A tryptophan sits on a helix of the bacterial enamine deaminase RidA, beside a β-strand and among methionines and arginines. This patch is the target of a 93-residue minibinder.

Target sequence: MTAPLFIADERHWDETKPMCHLVKAGDFVWLSGIVAYDEHGKVVGAGDIPAQARQIFTNMQRRLGLVGCDLKSVIRLTTYLTTPMTDMTFTRQYWEVRQEFFGNHRPASTGIQVAALMLPELLVEVDAVAYAPDAVAGPEARLLSGN

Starting binder sequence: MTIQEALFEVFFGFIEKVLKEVLKGKDVKGQIFDQNLFPTDDDKGLIFFISNPEYGVDFEFEARYDEDKNEIALSVYDYDKGEEYKREIVKLN

This is the structural model for those sequences.
Amino acid sequence: MTAPLFIADERHWDETKPMCHLVKAGDFVWLSGIVAYDEHGKVVGAGDIPAQARQIFTNMQRRLGLVGCDLKSVIRLTTYLTTPMTDMTFTRQYWEVRQEFFGNHRPASTGIQVAALMLPELLVEVDAVAYAPDAVAGPEARLLSGN
Amino acid sequence: MTIQEALFEVFFGFIEKVLKEVLKGKDVKGQIFDQNLFPTDDDKGLIFFISNPEYGVDFEFEARYDEDKNEIALSVYDYDKGEEYKREIVKLN
Repeated sequence: MTAPLFIADERHWDETKPMCHLVKAGDFVWLSGIVAYDEHGKVVGAGDIPAQARQIFTNMQRRLGLVGCDLKSVIRLTTYLTTPMTDMTFTRQYWEVRQEFFGNHRPASTGIQVAALMLPELLVEVDAVAYAPDAVAGPEARLLSGN
Repeated sequence: MTIQEALFEVFFGFIEKVLKEVLKGKDVKGQIFDQNLFPTDDDKGLIFFISNPEYGVDFEFEARYDEDKNEIALSVYDYDKGEEYKREIVKLN
């Protein structure tokens, strides 16, 4: 069994970060939680669930692209919302975007209402697991040392 | 409003109504609900699964657009009880 590969986006990581963007372990890819940061670390769509969800799934596509896979490889999504589960105004907005990006793809999926995310303007966070036996670090993937 | 937009709005309004009935008086903050949304096989509808059996929620919701009647047919099946929980028809203008 080969050791896990700890991977960061070469363009958006530095030594001060206590975590990587994804881990390749065997046939699986494990993504850190993703929020609606742009390429400069600024929140996109403060207070705007569809804008945040679109940015999250765009970021997810980039993360998966670091190892040569895409959203079709995703087998598990966990969604963290700051709004109540029974308030379908906001939940509908998230699912509209989810449908836009995933279409007929049906990963295992869980939602939870949390009290807060890292910043008060963040309303949504998503983490994921992908099954990607052929995934391999590409040119923009930085392999991290030390575990 | 497009048919797809009407479908989402009508469907999630129905889901909200049912969940409010089932979860009335219960605090579900911090509770985990397995859930997923996908199109029906004919692309004329939506299916939404949501489950936390400890809170009496183990449902498959379905909406289907009937273009001949310009209606959305709504239903929810209760997997915990093995029976249909509710059904509605919404006519569009």

At the start, the binder's first helix lies against the target helix bearing that tryptophan, W95, and its first strand pairs with target residues S109 to Q113. Each mutant of the binder is compared with the working design, the best so far. All structures and binding effects here come from computation rather than measurement.

F48E is predicted to reduce target engagement. F48, on the binder's second strand, rests against target W95, whereas the mutant cannot be placed reliably on the target. A carboxylate is probably a poor substitute for a nonpolar ring beside the indole. F48 stays.

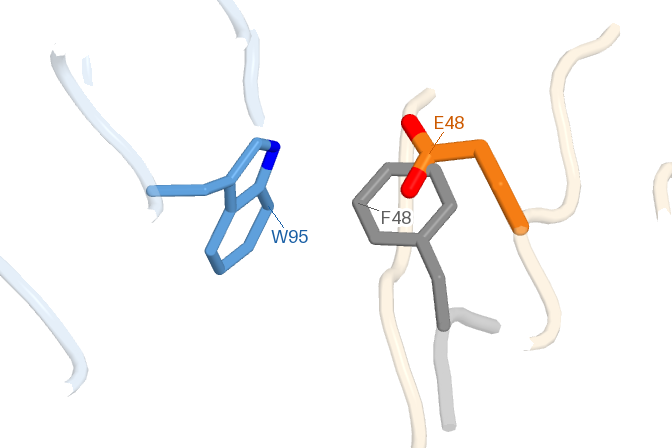
F48E beside target W95, with the old side chain gray, the new one orange and the target blue. Each close-up shows one of several predicted models, with close polar atoms joined by dashes; the description keeps to bonds found in a majority of the models.

F38E yields a binder predicted to match the working design. The first-strand phenylalanine lies against target R106, but glutamate finds no lasting partner despite its complementary charge. Elsewhere, backbone hydrogen bonds are gained and contacts with target W95 are lost, perhaps offsetting each other. The mutation is not kept.

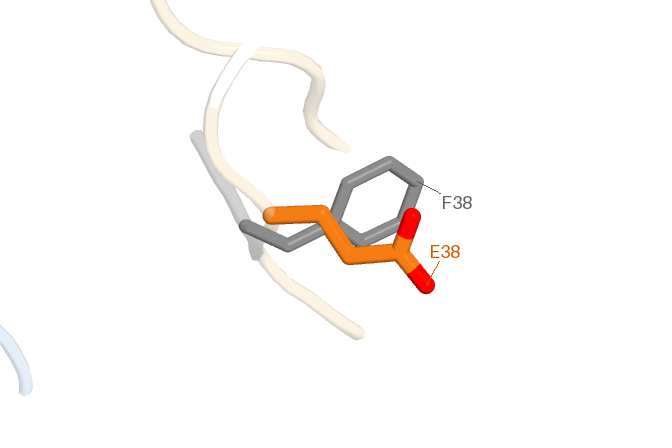
F38E, with the old binder laid onto the new pose and no target residue near enough to draw.

Carrying F12L and E16F, the binder is expected to attach less firmly. On its first helix, F12 nestles among target M88, T91, R92 and W95, while E16 hydrogen-bonds to the M88 backbone despite the nearby negative charge of target D87. The mutant has no dependable pose, so neither mutation can be singled out. Both are dropped.

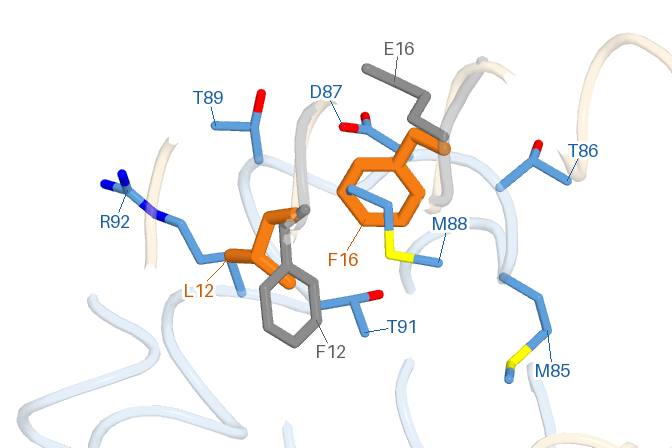
F12L and E16F laid onto the earlier pose, with target M85 to T89, T91 and R92.

The Q35F mutant is predicted to associate less readily than the working design. Q35, on the binder's first strand, hydrogen-bonds to target W95 and pairs through its backbone with target S109. Phenylalanine cannot make the side-chain bond, a plausible cause, although the mutant's placement is too uncertain to confirm it. Q35 stays.

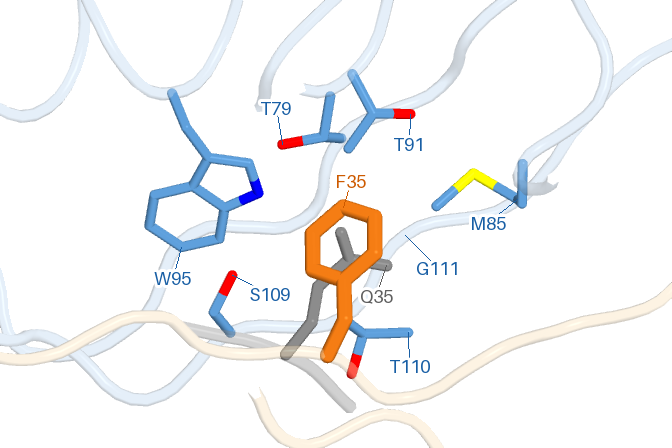
Q35F among target residues including M85, W95 and S109.

With K29V, the binder is expected to bind more strongly. In the loop before the first strand, lysine touches target Q113; valine touches both Q113 and V114, and binder K20 gains contact with target T86. A compact, branched side chain may settle more easily here than flexible lysine. K29V enters the working design.

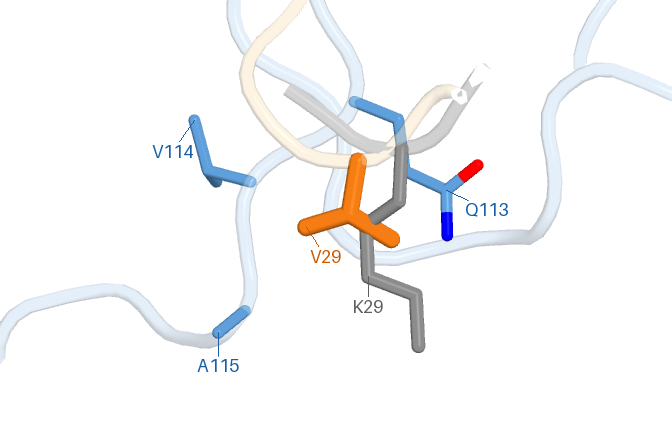
K29V beside target Q113, V114 and A115.

The V28T mutant shows a computed gain in affinity. Threonine preserves this loop position's packing against target M85 and adds hydrogen bonds to the M85 backbone and target Q113. Since the two side chains have nearly the same shape, the hydroxyl is the likely source of the gain. V28T is carried forward.

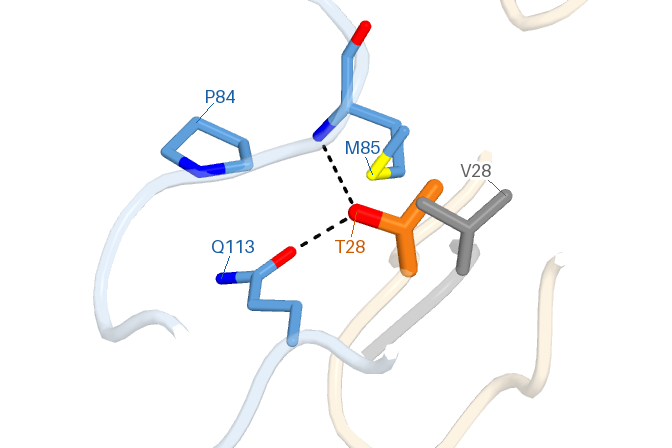
V28T beside target P84, M85 and Q113.

The predicted effect of P39M is improved engagement. Proline, on the binder's first strand, leans on target R106; methionine instead hydrogen-bonds through its backbone to target N104. Replacing proline frees an amide NH and relaxes the chain, so the benefit may owe little to methionine's side chain. P39M is kept.

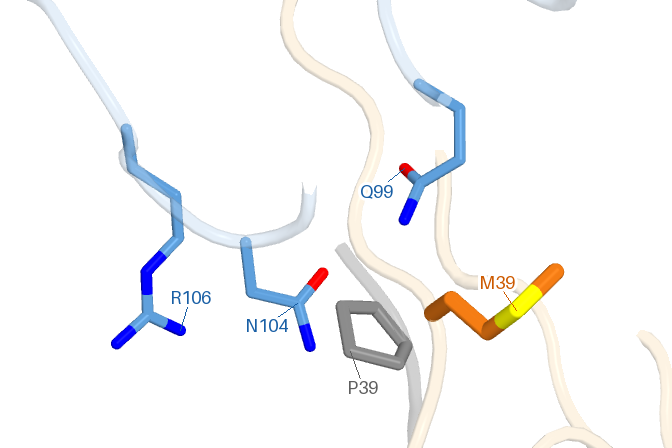
P39M with target Q99, N104 and R106.

F12T yields a far looser binder in the model. Threonine still reaches target M88, R92 and W95 but loses T91, and binder E16 loses its bond to the M88 backbone. The small side chain probably underfills the ring's space, and a new salt bridge between binder D41 and target R106 does not compensate. F12 remains.

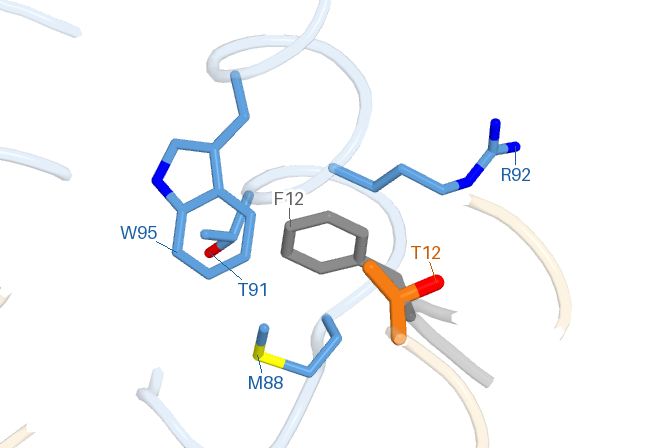
F12T among target M88, T91, R92 and W95.

Carrying T28M, the binder is predicted to attach far less firmly. Methionine only grazes target M85 and Q113. Threonine's hydrogen bonds vanish, as does the backbone bond from binder V29 to Q113, suggesting that a long nonpolar chain cannot secure this loop. T28 remains.

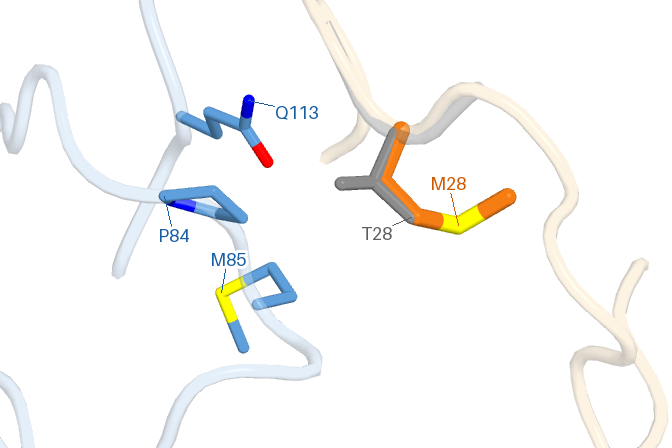
T28M beside target P84, M85 and Q113.

The mutant combining Q4K and I32A is modelled as associating more readily. Binder position 4, on the first helix, has no persistent target contact before or after. On the first strand, I32 lies against target T110 and I112, which alanine merely brushes. The contacts do not explain the gain, and neither mutation is tested alone. Both join the working design.

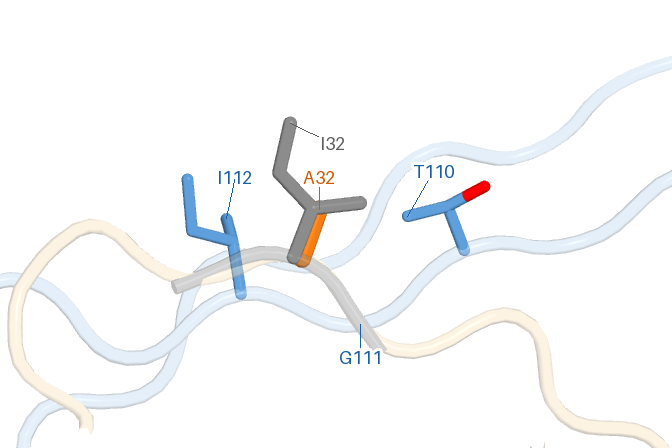
I32A opposite target T110, G111 and I112.

If F12L is introduced alone, binding is expected to be far weaker. Of the ring's target partners, leucine retains only R92, and binder F8 and E9 lose contacts with the target helix. Taken with the threonine result, this suggests that the position needs a broad aromatic surface as well as hydrophobicity. The mutation is discarded.

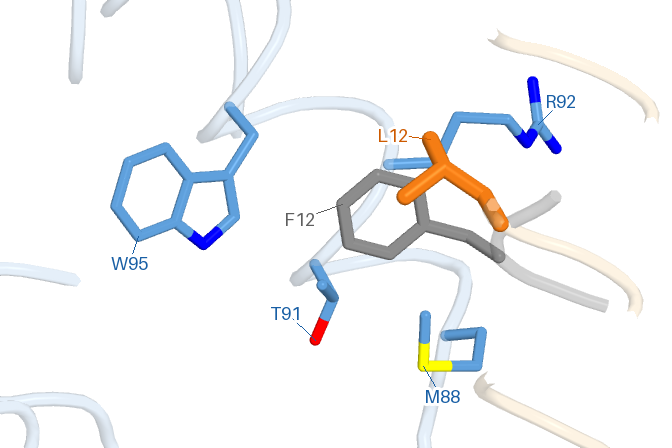
F12L among target M88, T91, R92 and W95.

Q35W with K91P gives essentially no change in computed affinity. Tryptophan spreads across target residues including T79, L81, M85 and W95, and trades glutamine's bond to W95 for a side-chain bond to target S109. Binder position 91, on the fifth strand, has no lasting target contact either way. The wider packing brings the pair no net benefit, and neither is kept.

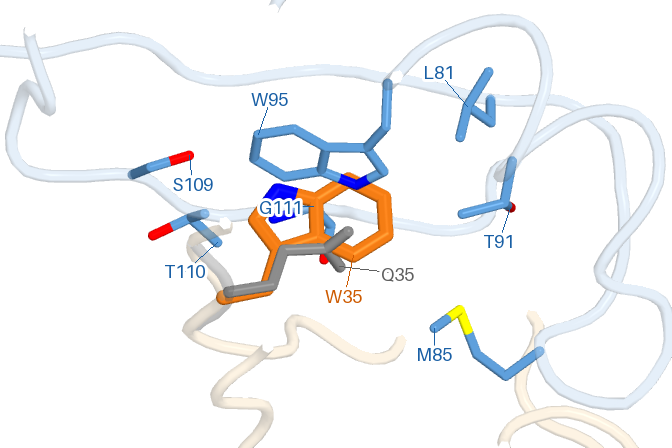
Q35W among target residues including L81, M85, W95 and S109.

T28N reduces predicted engagement. Asparagine still touches target M85 but makes neither of threonine's hydrogen bonds. Polarity alone appears insufficient, probably because the amide does not sit where the hydroxyl does. The working design keeps threonine.

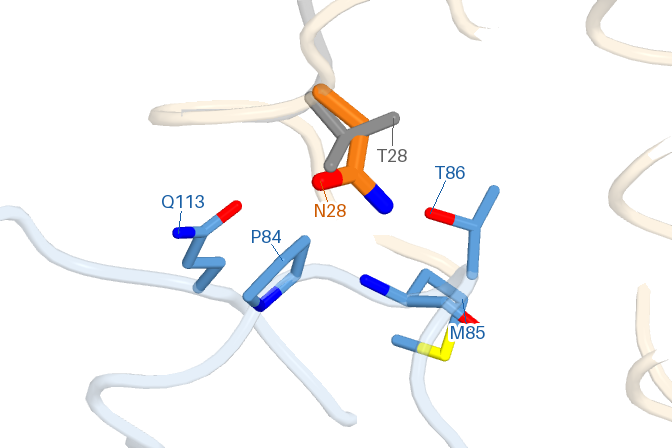
T28N with target P84, M85, T86 and Q113.

Together, F8V and F33Y yield a binder predicted to be far looser. On the first helix, valine keeps contact with target R92 but loses E96. On the first strand, tyrosine preserves packing against target M85 and backbone pairing with G111, while binder T28 loses its bond to the M85 backbone. Either mutation could be responsible, and both are dropped.

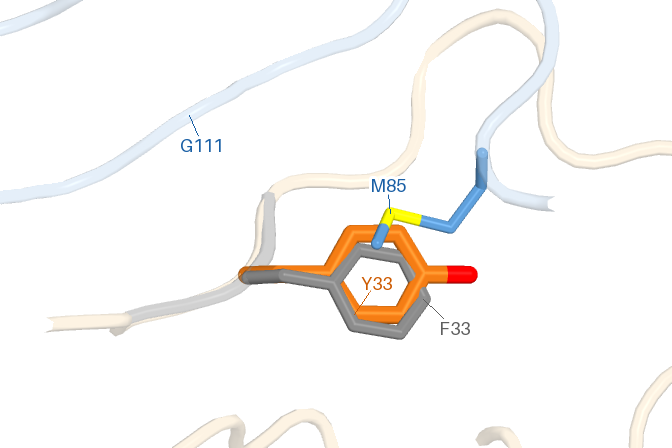
F33Y beside target M85 and G111.

Carrying F8R, the binder is expected to hold far less firmly. Arginine touches target E96 and hydrogen-bonds to Q99, but it loses target R92, as does binder E9. A ring can lie along that arginine, whereas another positive charge is probably repelled. F8 stays.

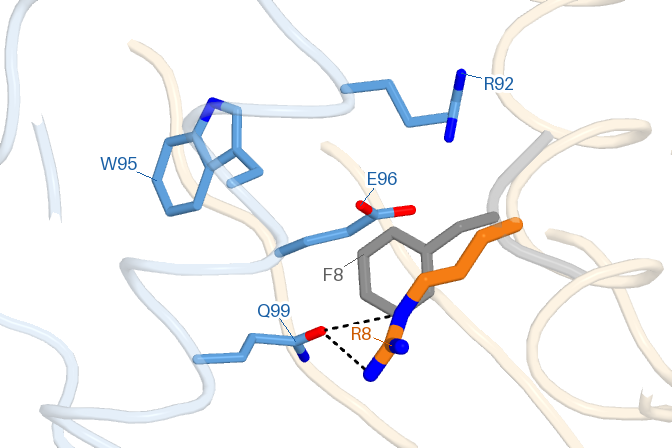
F8R with target R92, W95, E96 and Q99.

Made in the current working design, the Q35F mutant is predicted to associate far less readily. The ring packs widely, including against target T79, M85 and W95, and the backbone bonds to target S109 survive, but the hydrogen bond to W95 is gone. Glutamine and tryptophan both offer a polar side-chain group, which may be what phenylalanine lacks. The mutation is discarded.

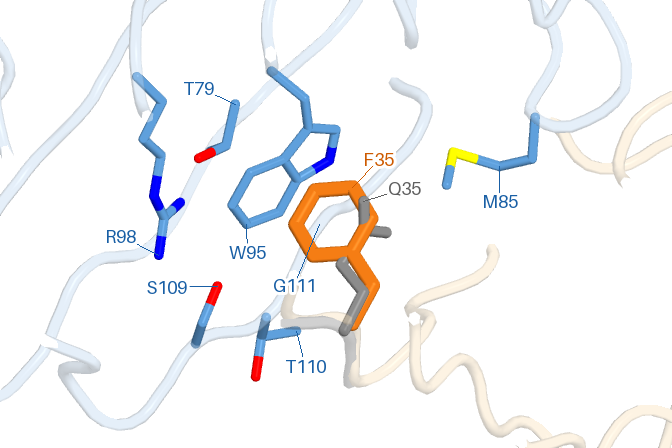
Q35F among target residues including T79, M85, W95 and R98.

The best design overall carries Q4K, V28T, K29V, I32A and P39M. Its interface is modelled with confidence, and it is predicted to bind far better than the starting binder.

Final sequence: MTIKEALFEVFFGFIEKVLKEVLKGKDTVGQAFDQNLFMTDDDKGLIFFISNPEYGVDFEFEARYDEDKNEIALSVYDYDKGEEYKREIVKLN

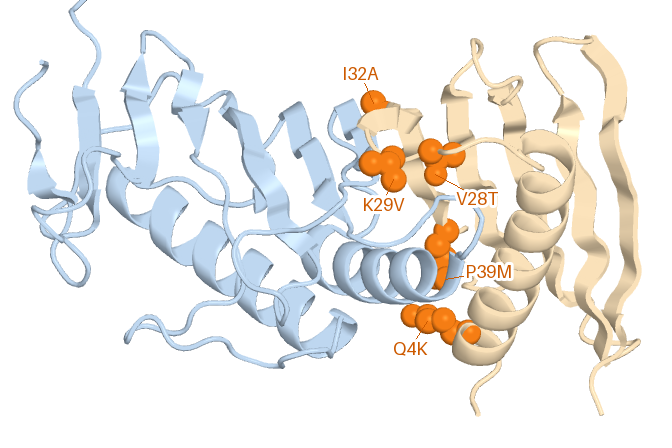
The final complex, with the target pale blue, the binder pale orange and side chains changed from the start as orange spheres.

The predictions favor a binder that pairs a strand with target S109 to Q113 and covers the adjoining helix with aromatic rings: binder F12 among target M88, T91, R92 and W95, binder F8 along R92 and E96, and binder F48 against W95. They also favor precisely placed polar groups on the binder, namely threonine at 28, a hydrogen-bonding side chain such as glutamine at 35, and a backbone at 39 free to bond with target N104. Valine suits position 29, and alanine is acceptable at 32, at least alongside Q4K. The changes to avoid are smaller side chains at 12, arginine at 8, glutamate at 48, longer side chains at 28, and phenylalanine at 35, where added packing comes at the cost of a hydrogen bond.